Student: The target is an Smr domain-containing protein.

Target sequence: MGAVKVKEINLERGKPAVDEAMRKFVNELTTAKRMGFRALVVVHGYGSSGVGGTIKIALQSKLKEGSLRGVIRDYAGGEEWINCKRRFIEVCPQLKDFSTYVEGNRGLTVILLKS

Starting minibinder sequence: NYGGFSPSFHYVLGYVLEYARDNDGKLTEEDVELLRLFIDVYDLSPEEAAAVERVIEEIYAASQ

This is the structural model for those sequences.
Amino acid sequence: MGAVKVKEINLERGKPAVDEAMRKFVNELTTAKRMGFRALVVVHGYGSSGVGGTIKIALQSKLKEGSLRGVIRDYAGGEEWINCKRRFIEVCPQLKDFSTYVEGNRGLTVILLKS
Amino acid sequence: NYGGFSPSFHYVLGYVLEYARDNDGKLTEEDVELLRLFIDVYDLSPEEAAAVERVIEEIYAASQ
Repeated sequence: MGAVKVKEINLERGKPAVDEAMRKFVNELTTAKRMGFRALVVVHGYGSSGVGGTIKIALQSKLKEGSLRGVIRDYAGGEEWINCKRRFIEVCPQLKDFSTYVEGNRGLTVILLKS
Repeated sequence: NYGGFSPSFHYVLGYVLEYARDNDGKLTEEDVELLRLFIDVYDLSPEEAAAVERVIEEIYAASQ
């Protein structure tokens, strides 16, 4: 078994404020890039918990901005996974082990890292 | 001389210095992009953000 290339990150545990969750995301992203991870599975929740919905919106808004184009190759919410999973798994084969967990889960976003 | 700067500033600056130290005193262009994102998510004043950015750029320039 080679090195682990997928890291799961939970941003909603403890019901943090959105800015607190985003600080955790940036810390975890920076560490994961330095440690050579290829993908992140980010648990943020969605509208049913109240906090999760706002974390999801903030996270995906940040990913959409393009300020991360040097770091992020692609991203997809779990609700989009059925349409993109082949492409993601081709880039990071270990995501295959996460596919059942991710698919259809609106509380998750999968992020592919460059290099 | 940052005694009047916020706790968030000191945390972010410390993070930048530790990051560079753990990377043998070097930063790549990708590292700079990540560290700027790190700055972005904290409530730094314009003066505080500029100070952190100067440190990042100096380390990056010395890495070249």

Tutor: Every structure and binding outcome here is a computational estimate, and none has been measured.

Student: The first variant changes D to R at position 40, in the binder's second helix. What does that do?

Tutor: D40 forms a salt bridge with the target's K62. The variant comes out far behind the starting design in the prediction, with no reliable binding pose. Reversing the charge probably turns attraction to that lysine into repulsion. The starting design remains the current lead.

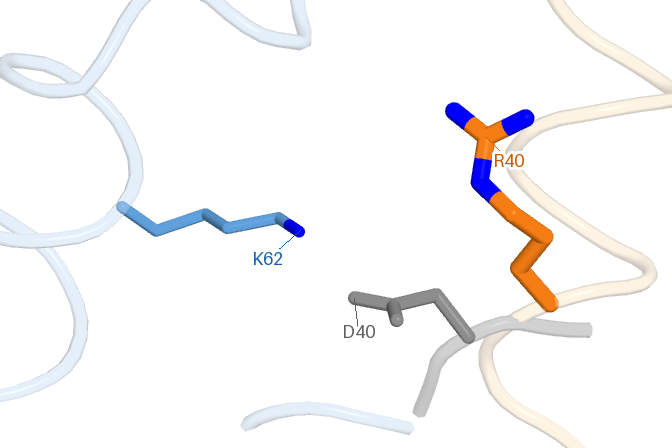
D to R at position 40 beside target K62, with the old side chain in gray, the new one in orange and target residues in blue. Each close-up shows one of several predicted models, with close polar atoms joined by dashes; the text goes by what most predictions agree on, which may be fewer bonds.

Student: What about L to H at position 34, on the same helix?

Tutor: L34 rests against the target's L29, K33 and V71. Histidine falls far behind, and the binder cannot be placed with confidence. A polar ring likely suits this largely nonpolar patch poorly.

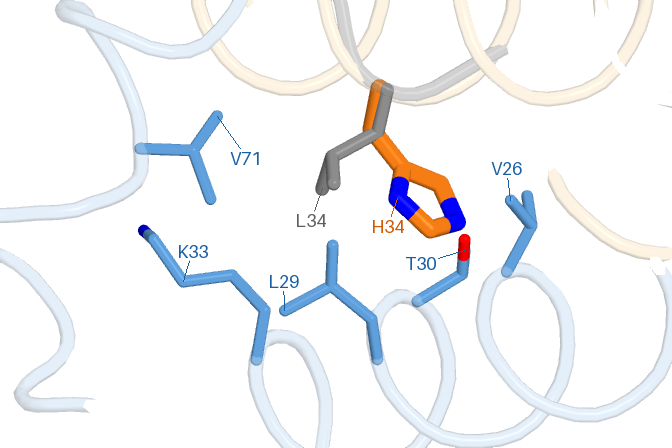
L to H at position 34, overlaid on the earlier design's pose, with target V26, L29, T30, K33 and V71.

Student: And D to Q at position 43, in the loop after that helix?

Tutor: D43 makes a salt bridge with target R23 but also lies near the negative charge of target D19. This variant comes out far ahead and becomes the current lead. Q43 hydrogen-bonds to D19, and the binder's E33 gains a hydrogen bond to the backbone of target V71. Replacing repulsion with a hydrogen bond apparently outweighs losing the salt bridge.

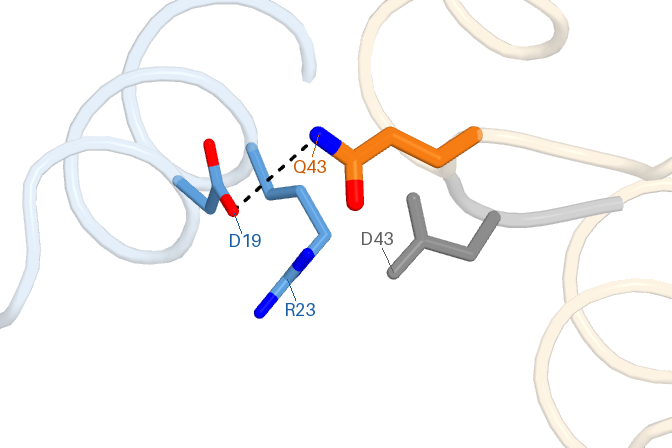
D to Q at position 43, with target D19 and R23.

Student: How does Y to F at position 19 fare?

Tutor: Y19, in the binder's first helix, lies against target T30 and R34. The prediction puts phenylalanine behind the current lead. Its ring touches the same residues, so the contacts do not explain why the missing hydroxyl matters.

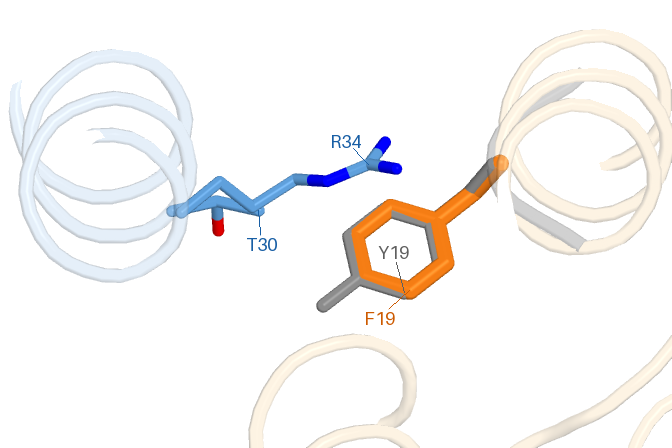
Y to F at position 19, with target T30 and R34.

Student: Back on the second helix, what happens with E to Q at position 33?

Tutor: E33 meets a target loop, touching S67 and L68 and hydrogen-bonding to the backbone of R69, G70 and V71. The variant comes out about level, so E33 stays. Glutamine keeps only the bond to G70, which suggests that the charge and the other contacts bring little net benefit.

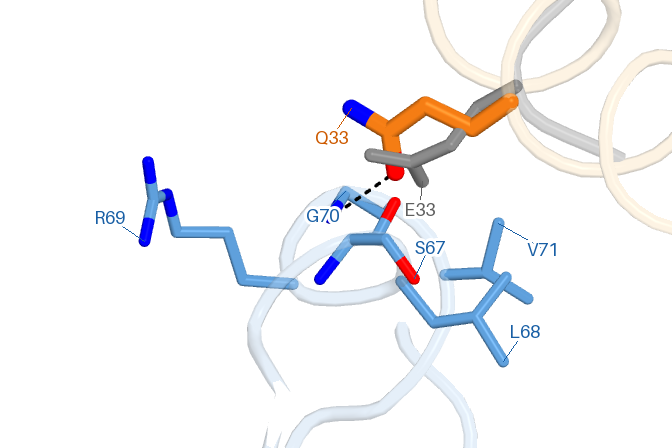
E to Q at position 33, with target S67, L68, R69, G70 and V71.

Student: What about L to I at position 34?

Tutor: Leucine contacts target L29, K33 and V71, and its isomer comes out behind. I34 touches T30 in place of L29, while the binder's L37 loses contact with target K62. Isoleucine branches closer to the backbone, so the likely problem is shape.

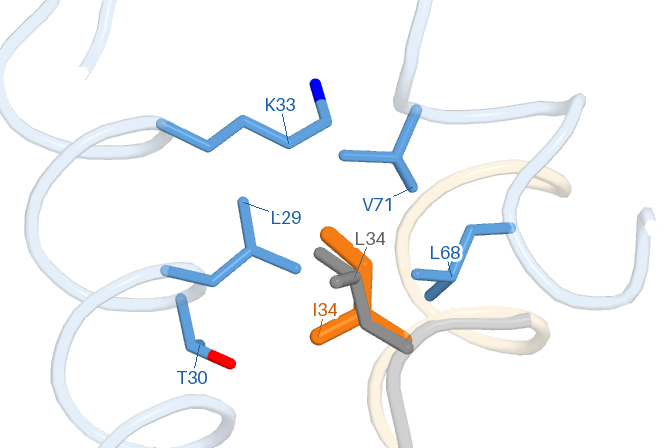
L to I at position 34, with target L29, T30, K33, L68 and V71.

Student: And S to K at position 8, in the first helix?

Tutor: S8 has no consistent contact with the target. Lysine lands behind the current lead in the prediction. It brings a positive charge near target R23, and the two probably repel each other.

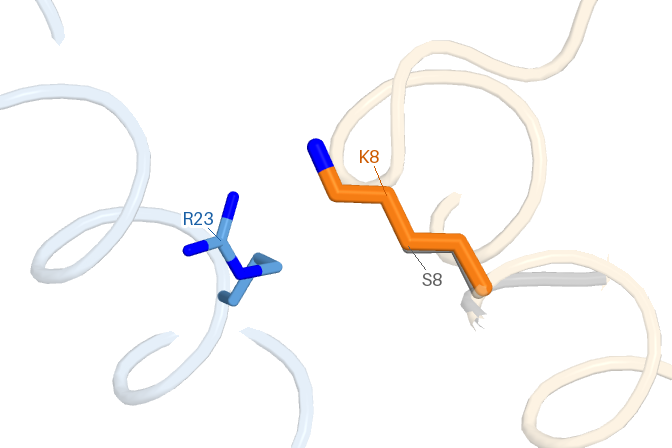
S to K at position 8, beside target R23.

Student: How does E to I at position 33 compare?

Tutor: E33 lies along the target loop from S67 to V71, hydrogen-bonding to its backbone. Isoleucine comes out ahead and joins Q43 in the current lead. It gives up those bonds and nestles against target G70 and V71. Nonpolar packing may serve better here because polar groups must shed water to bind, which would also fit glutamine bringing no gain.

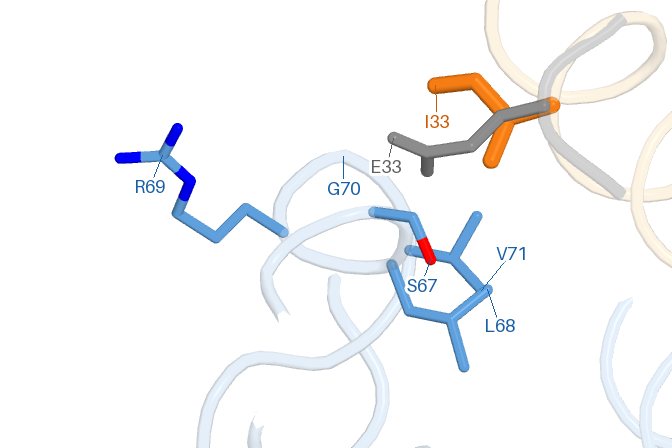
E to I at position 33, with target S67, L68, R69, G70 and V71.

Student: What does D to A at position 40 do?

Tutor: In the current lead, D40 pairs with target K62, though it also sits near the like-charged target E65. Alanine comes out far behind. It makes no lasting contact, and the binder's V41 loses its backbone hydrogen bond to target R23. Together with the arginine result, this suggests that the salt bridge is worth more than any relief from E65.

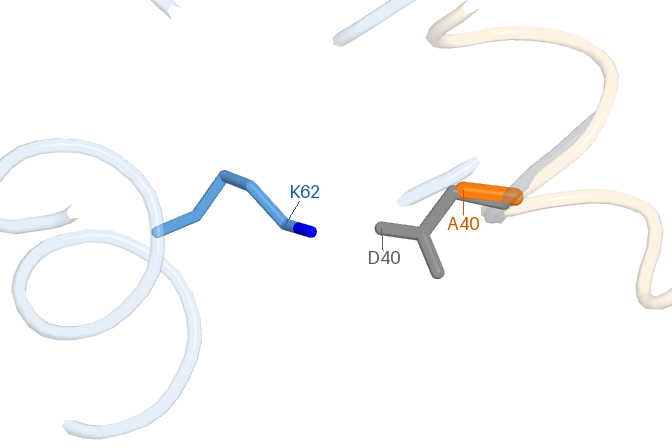
D to A at position 40, beside target K62.

Student: And L to G at position 37?

Tutor: L37 reaches from the second helix to target V26, K62 and L68. The prediction places glycine far behind and yields no dependable pose. Glycine removes the side chain and tends to loosen helices, and either effect could be responsible.

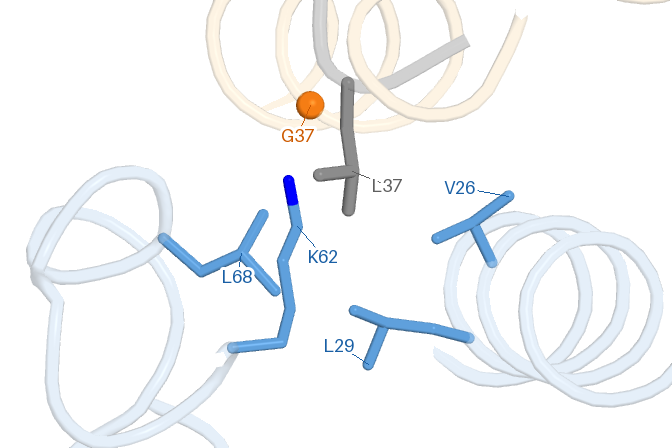
L to G at position 37, with target V26, L29, K62 and L68.

Student: What about Y to W at position 42, at the end of that helix?

Tutor: Y42 leans on target R23 and hydrogen-bonds to target N27. Tryptophan comes out behind. It still meets R23, but the bond to N27 is gone, and the binder's V41 no longer touches target M22. The larger ring seems unable to reproduce tyrosine's fit and hydrogen bonding.

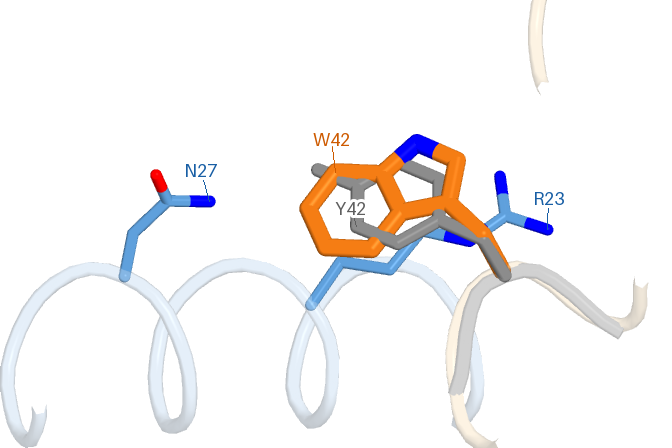
Y to W at position 42, with target R23 and N27.

Student: How does F to Q at position 38 turn out?

Tutor: F38, also on the second helix, covers target V26, N27 and T30. This variant falls behind the current lead. Q38 touches V26 and hydrogen-bonds to N27, but the binder's Y11 and Y42 lose their own bonds to N27, and its Y15 loses contact with T30. The phenyl ring probably helps organize its neighbors, and the new bond does not compensate.

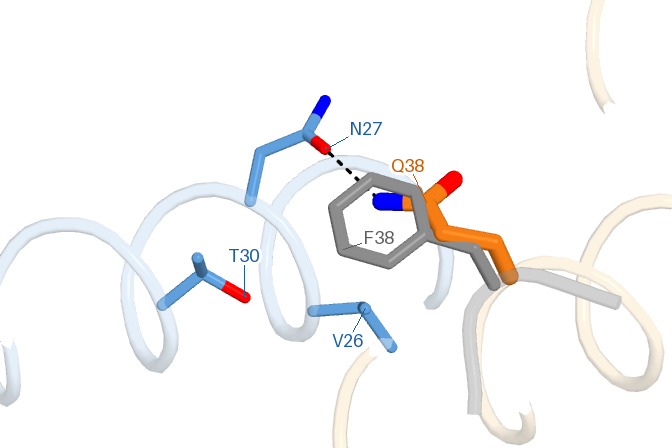
F to Q at position 38, with target V26, N27 and T30.

Student: What happens with Q to R at position 43?

Tutor: Q43 hydrogen-bonds to target D19. Arginine finishes roughly even in the prediction, so glutamine stays. R43 forms a salt bridge with D19, while the binder's L37 loses contact with target K62. These changes may offset each other, or the salt bridge may simply add little over a hydrogen bond.

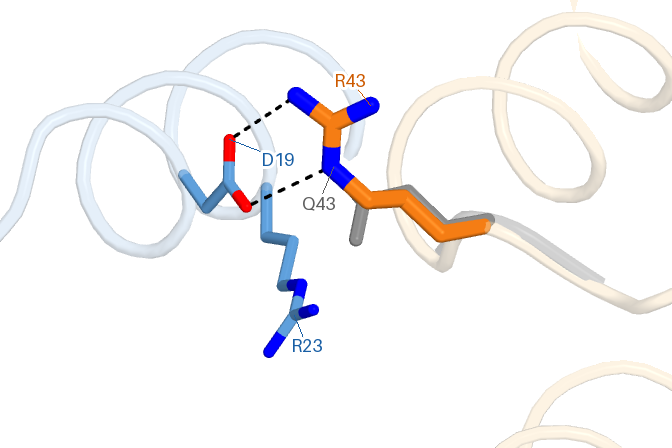
Q to R at position 43, with target D19 and R23.

Student: And Q to D at position 43, restoring the starting residue?

Tutor: That again replaces the glutamine bonded to target D19, and it comes out behind. Aspartate regains the salt bridge with target R23 but puts a negative charge back beside D19, and the binder's V41 loses contact with target M22. The results at this position all fit the idea that avoiding repulsion from D19 matters most.

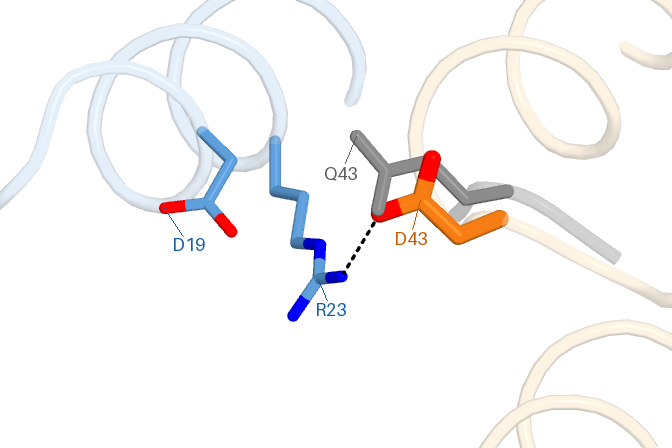
Q to D at position 43, with target D19 and R23.

Student: What about Y to Q at position 42?

Tutor: Tyrosine provides packing against target R23 and a hydrogen bond to target N27. Glutamine ends up far behind, with no trustworthy pose. Since tryptophan costs less, an aromatic ring seems important here, with tyrosine the better fit.

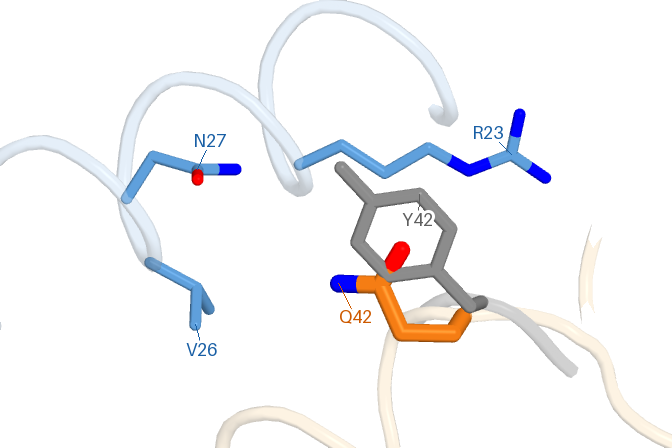
Y to Q at position 42, overlaid on the earlier design's pose, with target R23, V26 and N27.

Student: How does L to I at position 34 fare now that the binder carries I33?

Tutor: L34 still sits against target L29, K33 and V71, and isoleucine again comes out behind. It makes the same exchange of L29 for T30, supporting the inference that leucine's shape reaches L29 better.

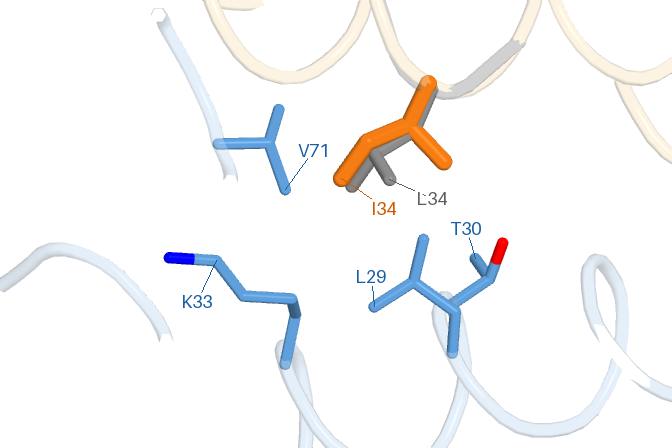
L to I at position 34, with target L29, T30, K33 and V71.

Student: And Y to S at position 11?

Tutor: Y11 extends from the first helix to hydrogen-bond with target N27. The prediction leaves serine far behind. S11 has no regular target contact, and the binder's Y42 also loses its bond to N27. Serine has a hydroxyl too, but is probably too short to span the gap or support nearby side chains.

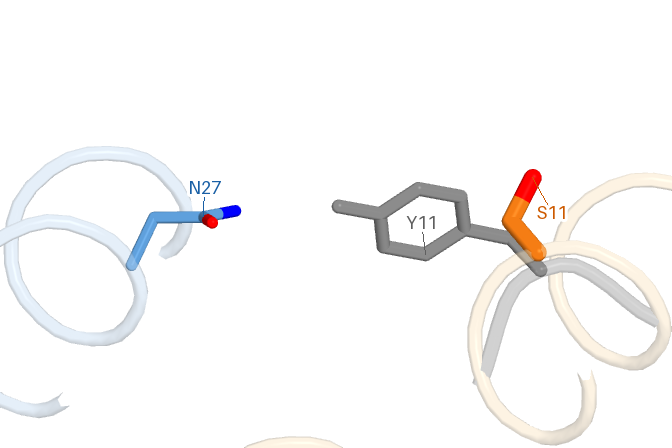
Y to S at position 11, beside target N27.

Student: What does L to A at position 37 do?

Tutor: L37 touches target V26, K62 and L68. Alanine comes out ahead, and the mutation joins I33 and Q43 in the current lead. A37 touches only V26, so the contacts alone do not explain the gain. A small side chain may let the helix settle more comfortably, while alanine, unlike glycine, keeps a methyl group for packing and favors a helical backbone.

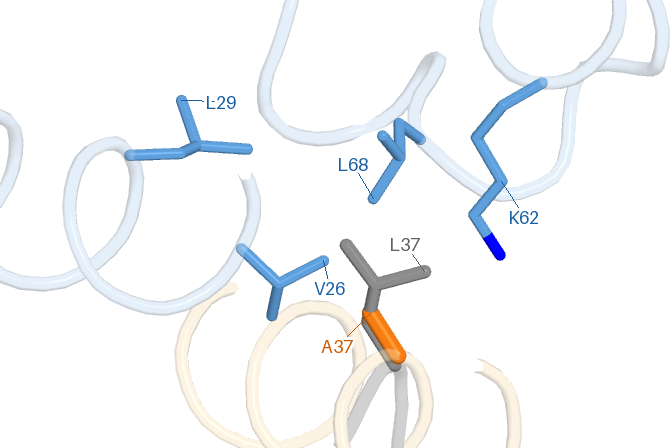
L to A at position 37, with target V26, L29, K62 and L68.

Student: With A37 in place, what about Y to F at position 19?

Tutor: Y19 still rests on target T30 and R34. Phenylalanine comes out behind once more. This time it touches only R34, the binder's F38 loses contact with target N27 and T30, and its Y42 loses the bond to N27. The hydroxyl may help position the ring, although the earlier variant falls behind without these losses.

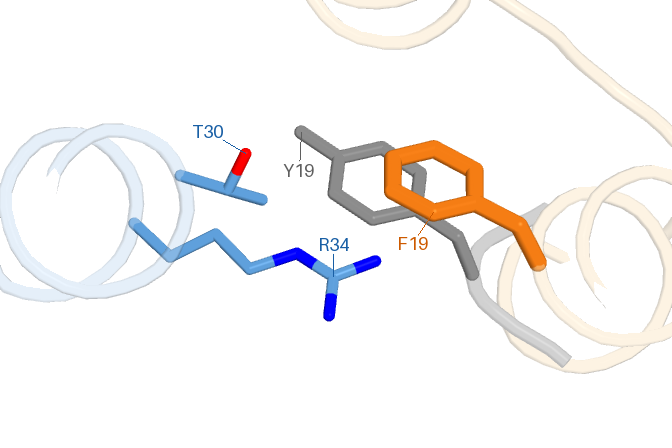
Y to F at position 19, with target T30 and R34.

Student: Which design is best overall?

Tutor: It carries E to I at position 33, L to A at position 37 and D to Q at position 43. It comes out far ahead of the starting design in the prediction, with a confidently modelled interface.

Final sequence: NYGGFSPSFHYVLGYVLEYARDNDGKLTEEDVILLRAFIDVYQLSPEEAAAVERVIEEIYAASQ

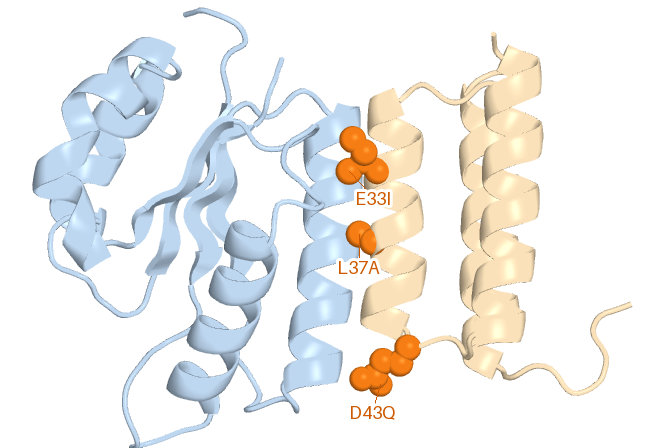
The whole final complex, with the target in pale blue, the binder in pale orange and the side chains that differ from the start as orange spheres.

Student: So what does this target want from a binder?

Tutor: The predictions favor a nonpolar face on the binder's second helix. Isoleucine at position 33 meets the target loop at L68, G70 and V71, leucine at 34 reaches target L29, alanine at 37 sits against target V26, and phenylalanine at 38 covers target V26, N27 and T30. Around that face they favor tyrosines: at 42 for target R23 and N27, at 19 for target T30 and R34, and at 11, although its earlier bond to N27 is not among the final design's contacts.

Among the polar positions, they favor aspartate at 40 to pair with target K62, and glutamine or arginine at 43 to meet target D19. The binder's Y15 and V41 add packing and its E30 pairs with target K33, but no variant tests them.

The predictions argue against placing a negative charge at binder position 43 or a positive one at 8, and against removing the acid at 40. They also disfavor histidine or isoleucine at 34, glycine at 37, phenylalanine at 19, tryptophan at 42, and trading the aromatic rings at 11, 38 or 42 for smaller polar side chains.